A minibinder series against a bacterial response regulator receiver protein

The target is a bacterial response regulator receiver protein, possibly one domain of a longer chain.

Target sequence: MARIMIIDDSLVARMSLKACIPKDAGHELTEGNDGSVAIELYQSFKPDVTFMDLTMPGVDGIVALEAIRRLDPSARVIILTADIQRRTIERVTELGACAVVKKPPAKEAVLAELDKVLADGTKP

Starting minibinder, 69 residues: SRKEELKEQNERLFRRIIRKLRRGGDEEYAEYIKEVYEKNLEAYKDEEEGLKLVKRFLKELLKEVIRAQ

In silico complex, binder last:
Amino acid sequence: MARIMIIDDSLVARMSLKACIPKDAGHELTEGNDGSVAIELYQSFKPDVTFMDLTMPGVDGIVALEAIRRLDPSARVIILTADIQRRTIERVTELGACAVVKKPPAKEAVLAELDKVLADGTKP
Amino acid sequence: SRKEELKEQNERLFRRIIRKLRRGGDEEYAEYIKEVYEKNLEAYKDEEEGLKLVKRFLKELLKEVIRAQ
């Protein structure tokens, strides 16, 4: 089981991602709708893994990724994006994202990333 | 009951979305959305507030589908 944070300004995107996550695995979920909420929730919820959209009004995913990685250099942040440009992927990877998943997220891709987090033993 | 009315409304919205996606040639996305809807409905079927959340999801999804066409 893991503590999972989901950050996306779109209700459709958040509920689509939640549908990929097995409910009987005992995961604890929290949601936010912008980057400033993400930074705040990271500190209070202390997620094992964060799924985060790049494009949000206000504080975007790049800014939030940078802030979260500064707060916690071991943070596991998986970027969700419709934009798969190589430059974008390279940038978020350099900033410390542990993976990039294309939107809409396939269940298999989401589960593969969760399995990596659980195998890596990054939980408190 | 209130919950049954919400379930009927959600089903009508869902069917409209799927029909639009299929008519637009988005069969693969229609199947994706069907799976998402079924999981969300199962998760929230027993609570009025959960059924309202599913309704909000379907309304926002319908807006996105309409814009894309």

The site on the target comprises the helical residues Leu11, Val12, Met15, Ser16, Lys18, Ala19 and Lys23, the strand residue Leu29, and the loop residues Ser10, Ile21, Pro22, Pro104 and Pro105. All structures and binding effects here are computed rather than measured, with a model scoring each interface. Each variant makes one substitution in the binder and is compared with the baseline, the best design up to that point.

Variant 1. Glycine in place of Leu53, in helix 3, is predicted to weaken binding greatly. The leucine rests against target Leu11 and Met15, and with glycine the model cannot place the binder reliably. Glycine removes the hydrophobic side chain and tends to destabilize helices, and either effect could be responsible. The starting design remains the baseline.

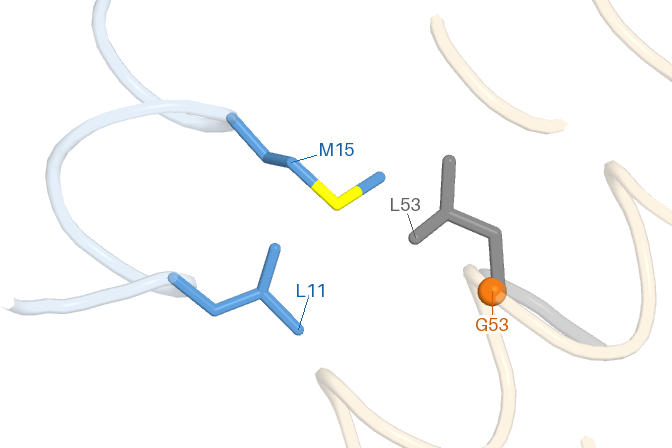
Glycine in place of Leu53, laid onto the earlier pose, with the old side chain gray, the new residue orange and target Leu11 and Met15 blue. Dashes in these pictures mark polar contacts in a single prediction; a bond that most other predictions lack is treated as absent in the text.

Variant 2. Leucine in place of Lys20, in helix 1, is superior by the score and becomes the baseline. Neither residue keeps a steady contact with the target, but elsewhere binder Tyr32 gains packing against target Pro105. Leucine may help settle the binder's own helices, although the contacts do not establish a cause.

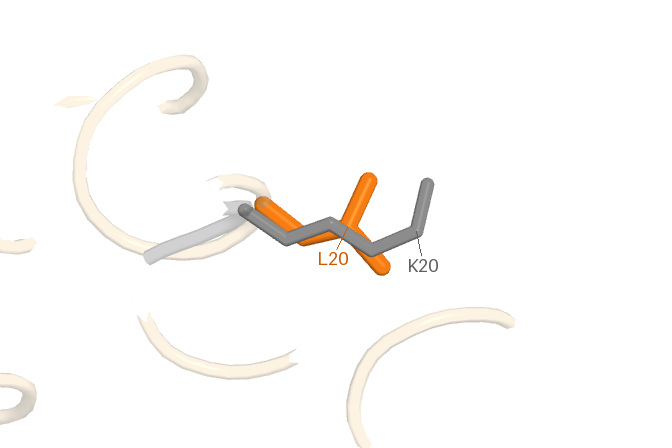
Leucine in place of Lys20, with no target residue near enough to be drawn.

Variant 3. Tyrosine in place of Asn40, in helix 2, is expected to hurt badly. Asparagine sits against target Met15. Tyrosine keeps that contact, hydrogen-bonds to the Met15 backbone and reaches target Ala19, but binder Tyr32 loses both its packing and its hydrogen bond with target Pro105. The larger ring seems to gain local contacts at the expense of the fit farther along the helix. Asn40 stays.

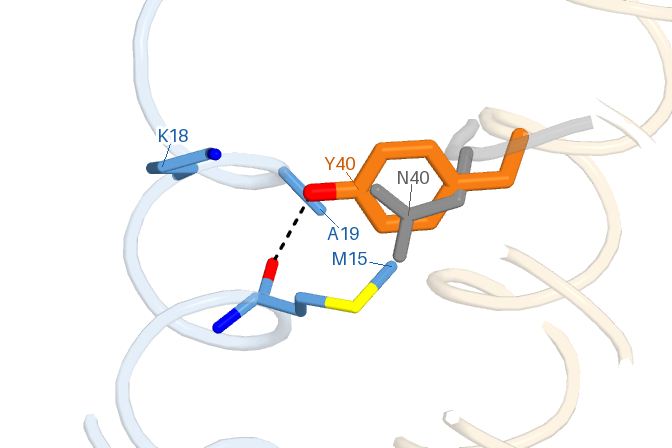
Tyrosine in place of Asn40, beside target Met15, Lys18 and Ala19.

Variant 4. Tryptophan in place of Lys39, in helix 2, leaves predicted binding about the same. Lysine touches target Ala19 and lies near the like charge of target Lys107. Tryptophan removes that pairing and spreads over target Lys18, Ala19 and Lys23. Any benefit may be offset by the cost of accommodating so large a ring. The baseline is unchanged.

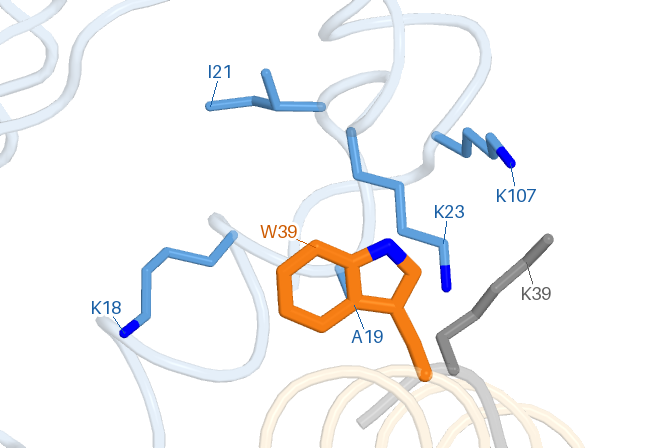
Tryptophan in place of Lys39, with target Lys18, Ala19, Ile21, Lys23 and Lys107.

Variant 5. With aspartate in place of Phe57, in helix 3, the design is far less likely to bind, by the model. Phenylalanine covers target Val12 and Met15. Aspartate still touches Met15 and forms a salt bridge with target Lys18, but it also approaches the negative target Glu31. The pose shifts: binder Tyr32 leaves target Pro104 and Pro105 for Val12, and binder Val36 picks up target Val12 and Met15. A small charged group is probably a poor cover for this nonpolar patch, and Phe57 is kept.

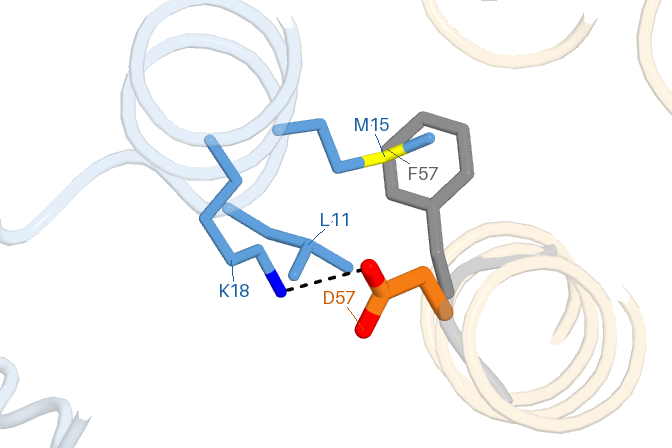
Aspartate in place of Phe57, with the old binder laid onto the new pose near target Leu11, Met15 and Lys18.

Variant 6. Isoleucine in place of Tyr32, in helix 2, is expected to reduce affinity sharply. Tyrosine lies against target Ser16, Pro104 and Pro105 and hydrogen-bonds to the Pro105 backbone, whereas the variant has no dependable pose. Aromatic rings pack well against proline, and a shorter, branched side chain without a hydroxyl likely cannot reproduce that fit. The baseline keeps tyrosine.

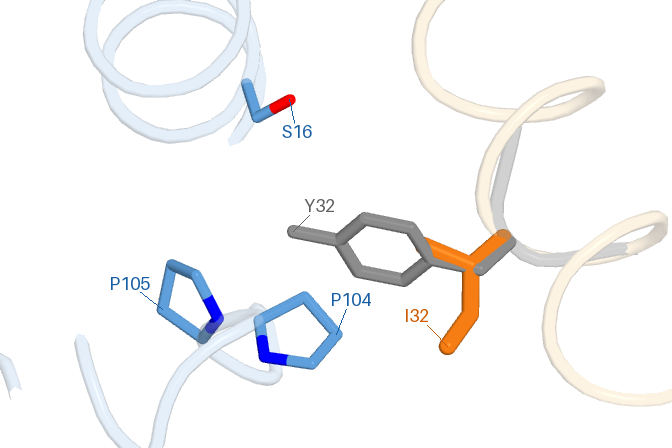
Isoleucine in place of Tyr32, laid onto the earlier pose beside target Ser16, Pro104 and Pro105.

Variant 7. Tryptophan in place of Tyr29, in helix 2, is far inferior by the score and is dropped. In the baseline this tyrosine only grazes target Pro104, yet with tryptophan the binder's placement becomes uncertain. So light a contact does not explain the loss; the larger ring may crowd the target loop or the binder's own fold.

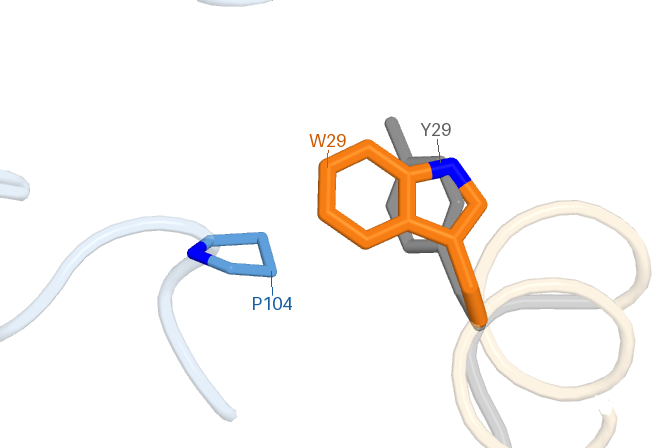
Tryptophan in place of Tyr29, laid onto the earlier pose near target Pro104.

Variant 8. Arginine in place of Glu64, in helix 3, is predicted to weaken binding severely. Glutamate leans on target Val12, and the model finds no convincing arrangement for the variant. That contact alone does not account for the result. Reversing the charge might upset electrostatics within the binder or across the interface. Glu64 is retained.

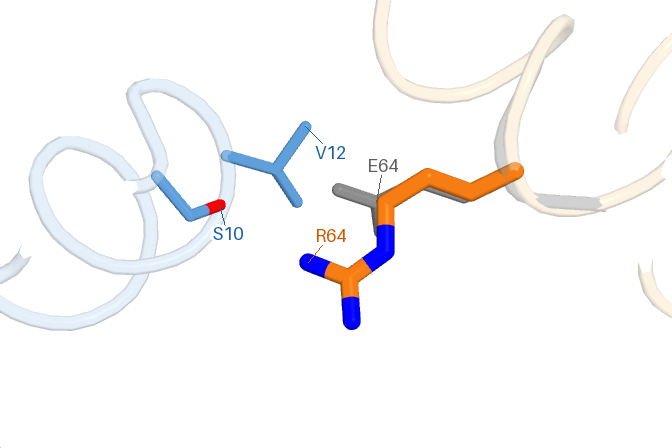
Arginine in place of Glu64, laid onto the earlier pose by target Ser10 and Val12.

Variant 9. Alanine in place of Lys39, in helix 2, is expected to enhance affinity. It preserves the contact with target Ala19 and removes the positive charge near target Lys107. Tryptophan also removes that charge without a net gain, so the benefit plausibly comes from relieving repulsion with a small, helix-favoring residue. Ala39 joins Leu20 in the baseline.

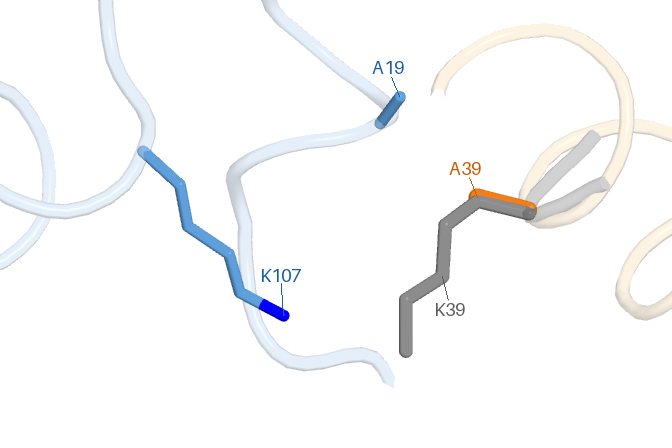
Alanine in place of Lys39, with target Ala19 and Lys107.

Variant 10. Phenylalanine in place of Arg56, in helix 3, makes the design much less likely to bind, by the model. Arginine lies along target Leu11, and the variant cannot be positioned with confidence. Although a ring might seem to suit a leucine neighbor, this position may need a flexible chain whose charged tip can stay in water. Arg56 stays.

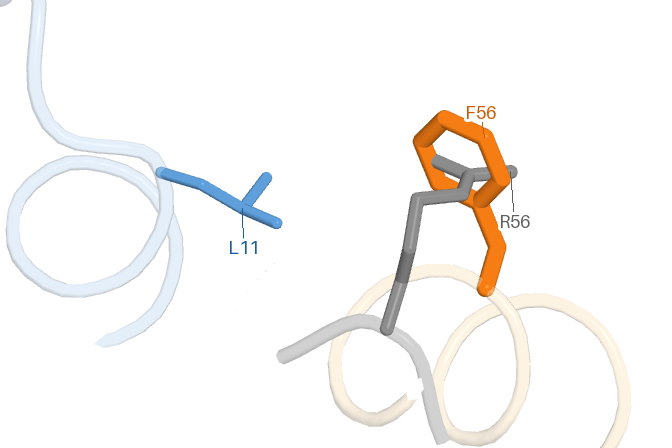
Phenylalanine in place of Arg56, next to target Leu11.

Variant 11. Phenylalanine in place of Tyr32, in helix 2, is expected to hurt. The ring still meets target Ser16, Pro104 and Pro105, but the hydrogen bond to the Pro105 backbone is gone, as is the one from binder Tyr44 to target Lys18. The loss is milder than with isoleucine, suggesting that the ring supports the pose and the hydroxyl adds a further anchor. The substitution is not carried forward.

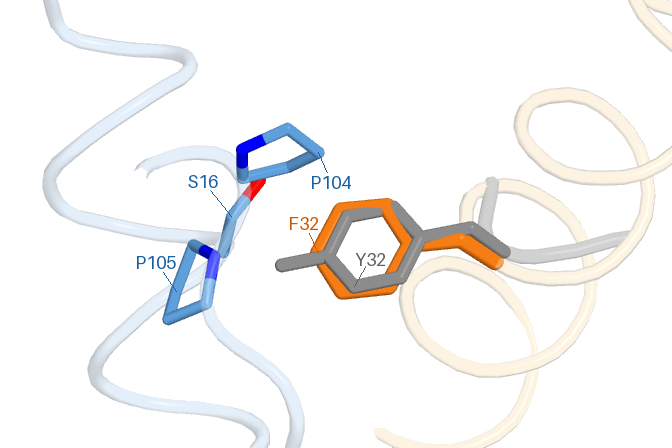
Phenylalanine in place of Tyr32, with target Ser16, Pro104 and Pro105.

Variant 12. Valine in place of Phe57, in helix 3, is far inferior by the score. The ring's packing on target Val12 and Met15 gives way to an unreliable pose. Together with the aspartate variant, this suggests that being nonpolar is not enough here, and that the size and reach of the ring matter. The baseline stands.

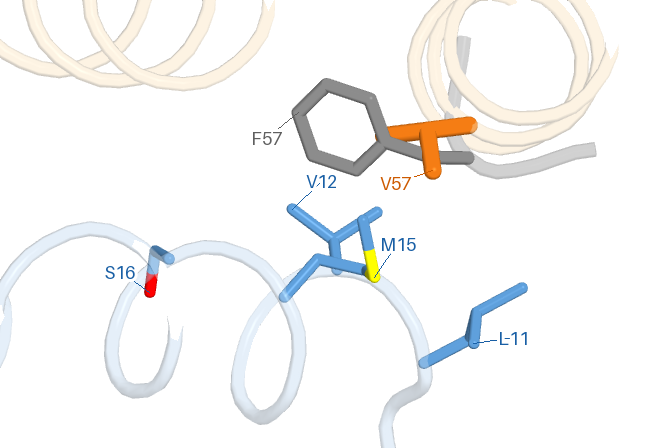
Valine in place of Phe57, laid onto the earlier pose among target Leu11, Val12, Met15 and Ser16.

Variant 13. Lysine in place of Glu64, in helix 3, is expected to reduce affinity greatly and is set aside. Where glutamate contacts target Val12, lysine leaves the model without a settled complex. Its resemblance to the arginine result points to positive charge being unwelcome here, though the contacts reveal no charged partner on the target.

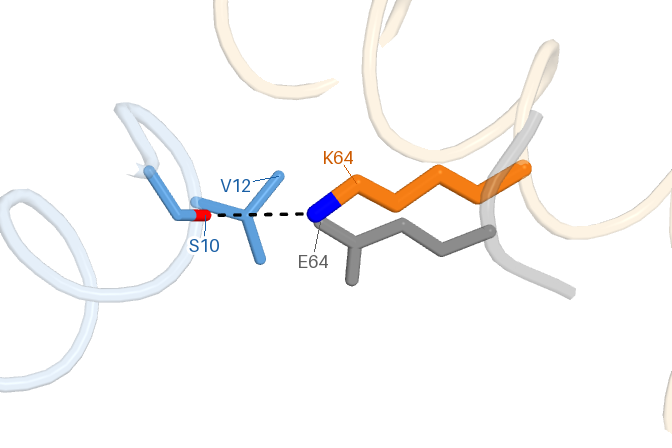
Lysine in place of Glu64, laid onto the earlier pose by target Ser10 and Val12.

Variant 14. Arginine in place of Ala43, in helix 2, is predicted to strengthen binding. Alanine scarcely reaches target Lys23. Arginine packs against it and hydrogen-bonds to the backbone of target Lys18 and Ile21, while binder Phe57 gains contact with target Leu11. The long side chain probably delivers its hydrogen-bond donors to carbonyls exposed where the target helix turns into a loop, which would explain a gain despite the nearby lysines. Arg43 enters the baseline.

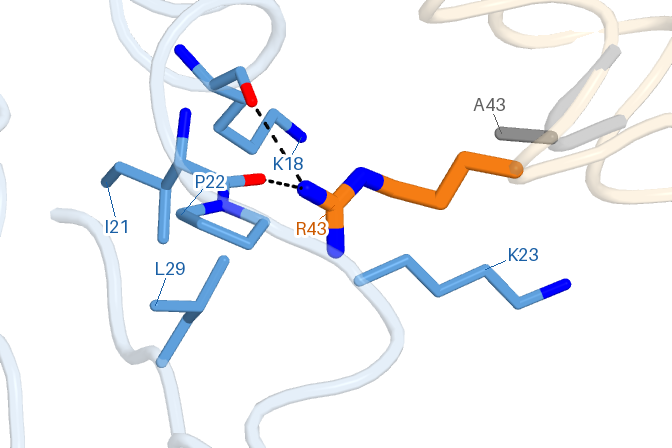
Arginine in place of Ala43, with target Lys18, Ile21, Pro22, Lys23 and Leu29.

Variant 15. Lysine in place of Leu53, in helix 3, is inferior by the score. In this baseline leucine touches target Met15. Lysine keeps that contact and adds a salt bridge with target Glu31, but brings its charge close to target Lys18. Its carbon chain may preserve packing that glycine cannot, while repulsion and the cost of shedding water likely outweigh the salt bridge. Leu53 is kept.

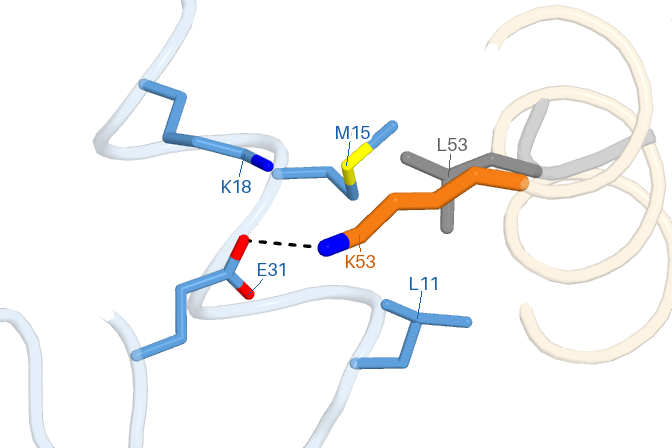
Lysine in place of Leu53, with target Leu11, Met15, Lys18 and Glu31.

Variant 16. With methionine in place of Asn40, in helix 2, binding is predicted to weaken greatly. In this baseline asparagine both touches target Met15 and hydrogen-bonds to its backbone, and methionine keeps only the packing. Binder Tyr32 also loses its hydrogen bond and packing with target Pro105, and binder Phe57 loses target Leu11. Since tyrosine here is also costly despite making the backbone bond, excess size is the likelier shared cause. Asn40 remains.

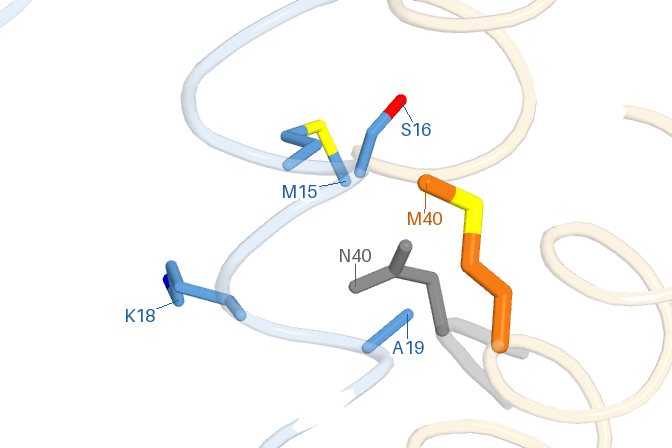
Methionine in place of Asn40, with target Met15, Ser16, Lys18 and Ala19.

The best design in the series carries leucine in place of Lys20, alanine in place of Lys39 and arginine in place of Ala43. It is far superior to the start by the score, and its interface is modelled with confidence.

Final sequence: SRKEELKEQNERLFRRIIRLLRRGGDEEYAEYIKEVYEANLERYKDEEEGLKLVKRFLKELLKEVIRAQ

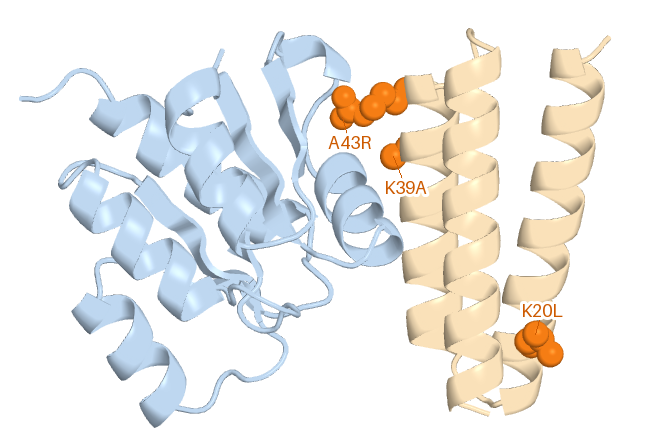
The whole final complex, with the target pale blue, the binder pale orange and the side chains that differ from the start as orange spheres.

Against this target, the predictions favor a binder that covers the nonpolar patch of target Leu11, Val12 and Met15 and adds hydrogen bonds to the target backbone. On binder helix 3, that means a large aromatic ring at Phe57 and an uncharged hydrophobic chain at Leu53, with Leu61 and Glu64 against target Val12. On binder helix 2, it means both ring and hydroxyl at Tyr32 for the target's proline pair, a small neutral residue at position 39, a compact polar one at Asn40, and a long hydrogen-bond donor at Arg43. Binder Val36, Tyr44 and Leu61 make contacts too, but their preferences are untested. Away from the interface, leucine is favored over lysine at binder position 20.

The predictions disfavor shrinking binder Tyr32, Leu53 or Phe57, enlarging Tyr29 or Asn40, putting phenylalanine at 56, adding charge at 53 or 57, and reversing the charge at 64. Extra contacts alone are a poor guide, and the favored designs all keep binder Tyr32 anchored on target Pro105.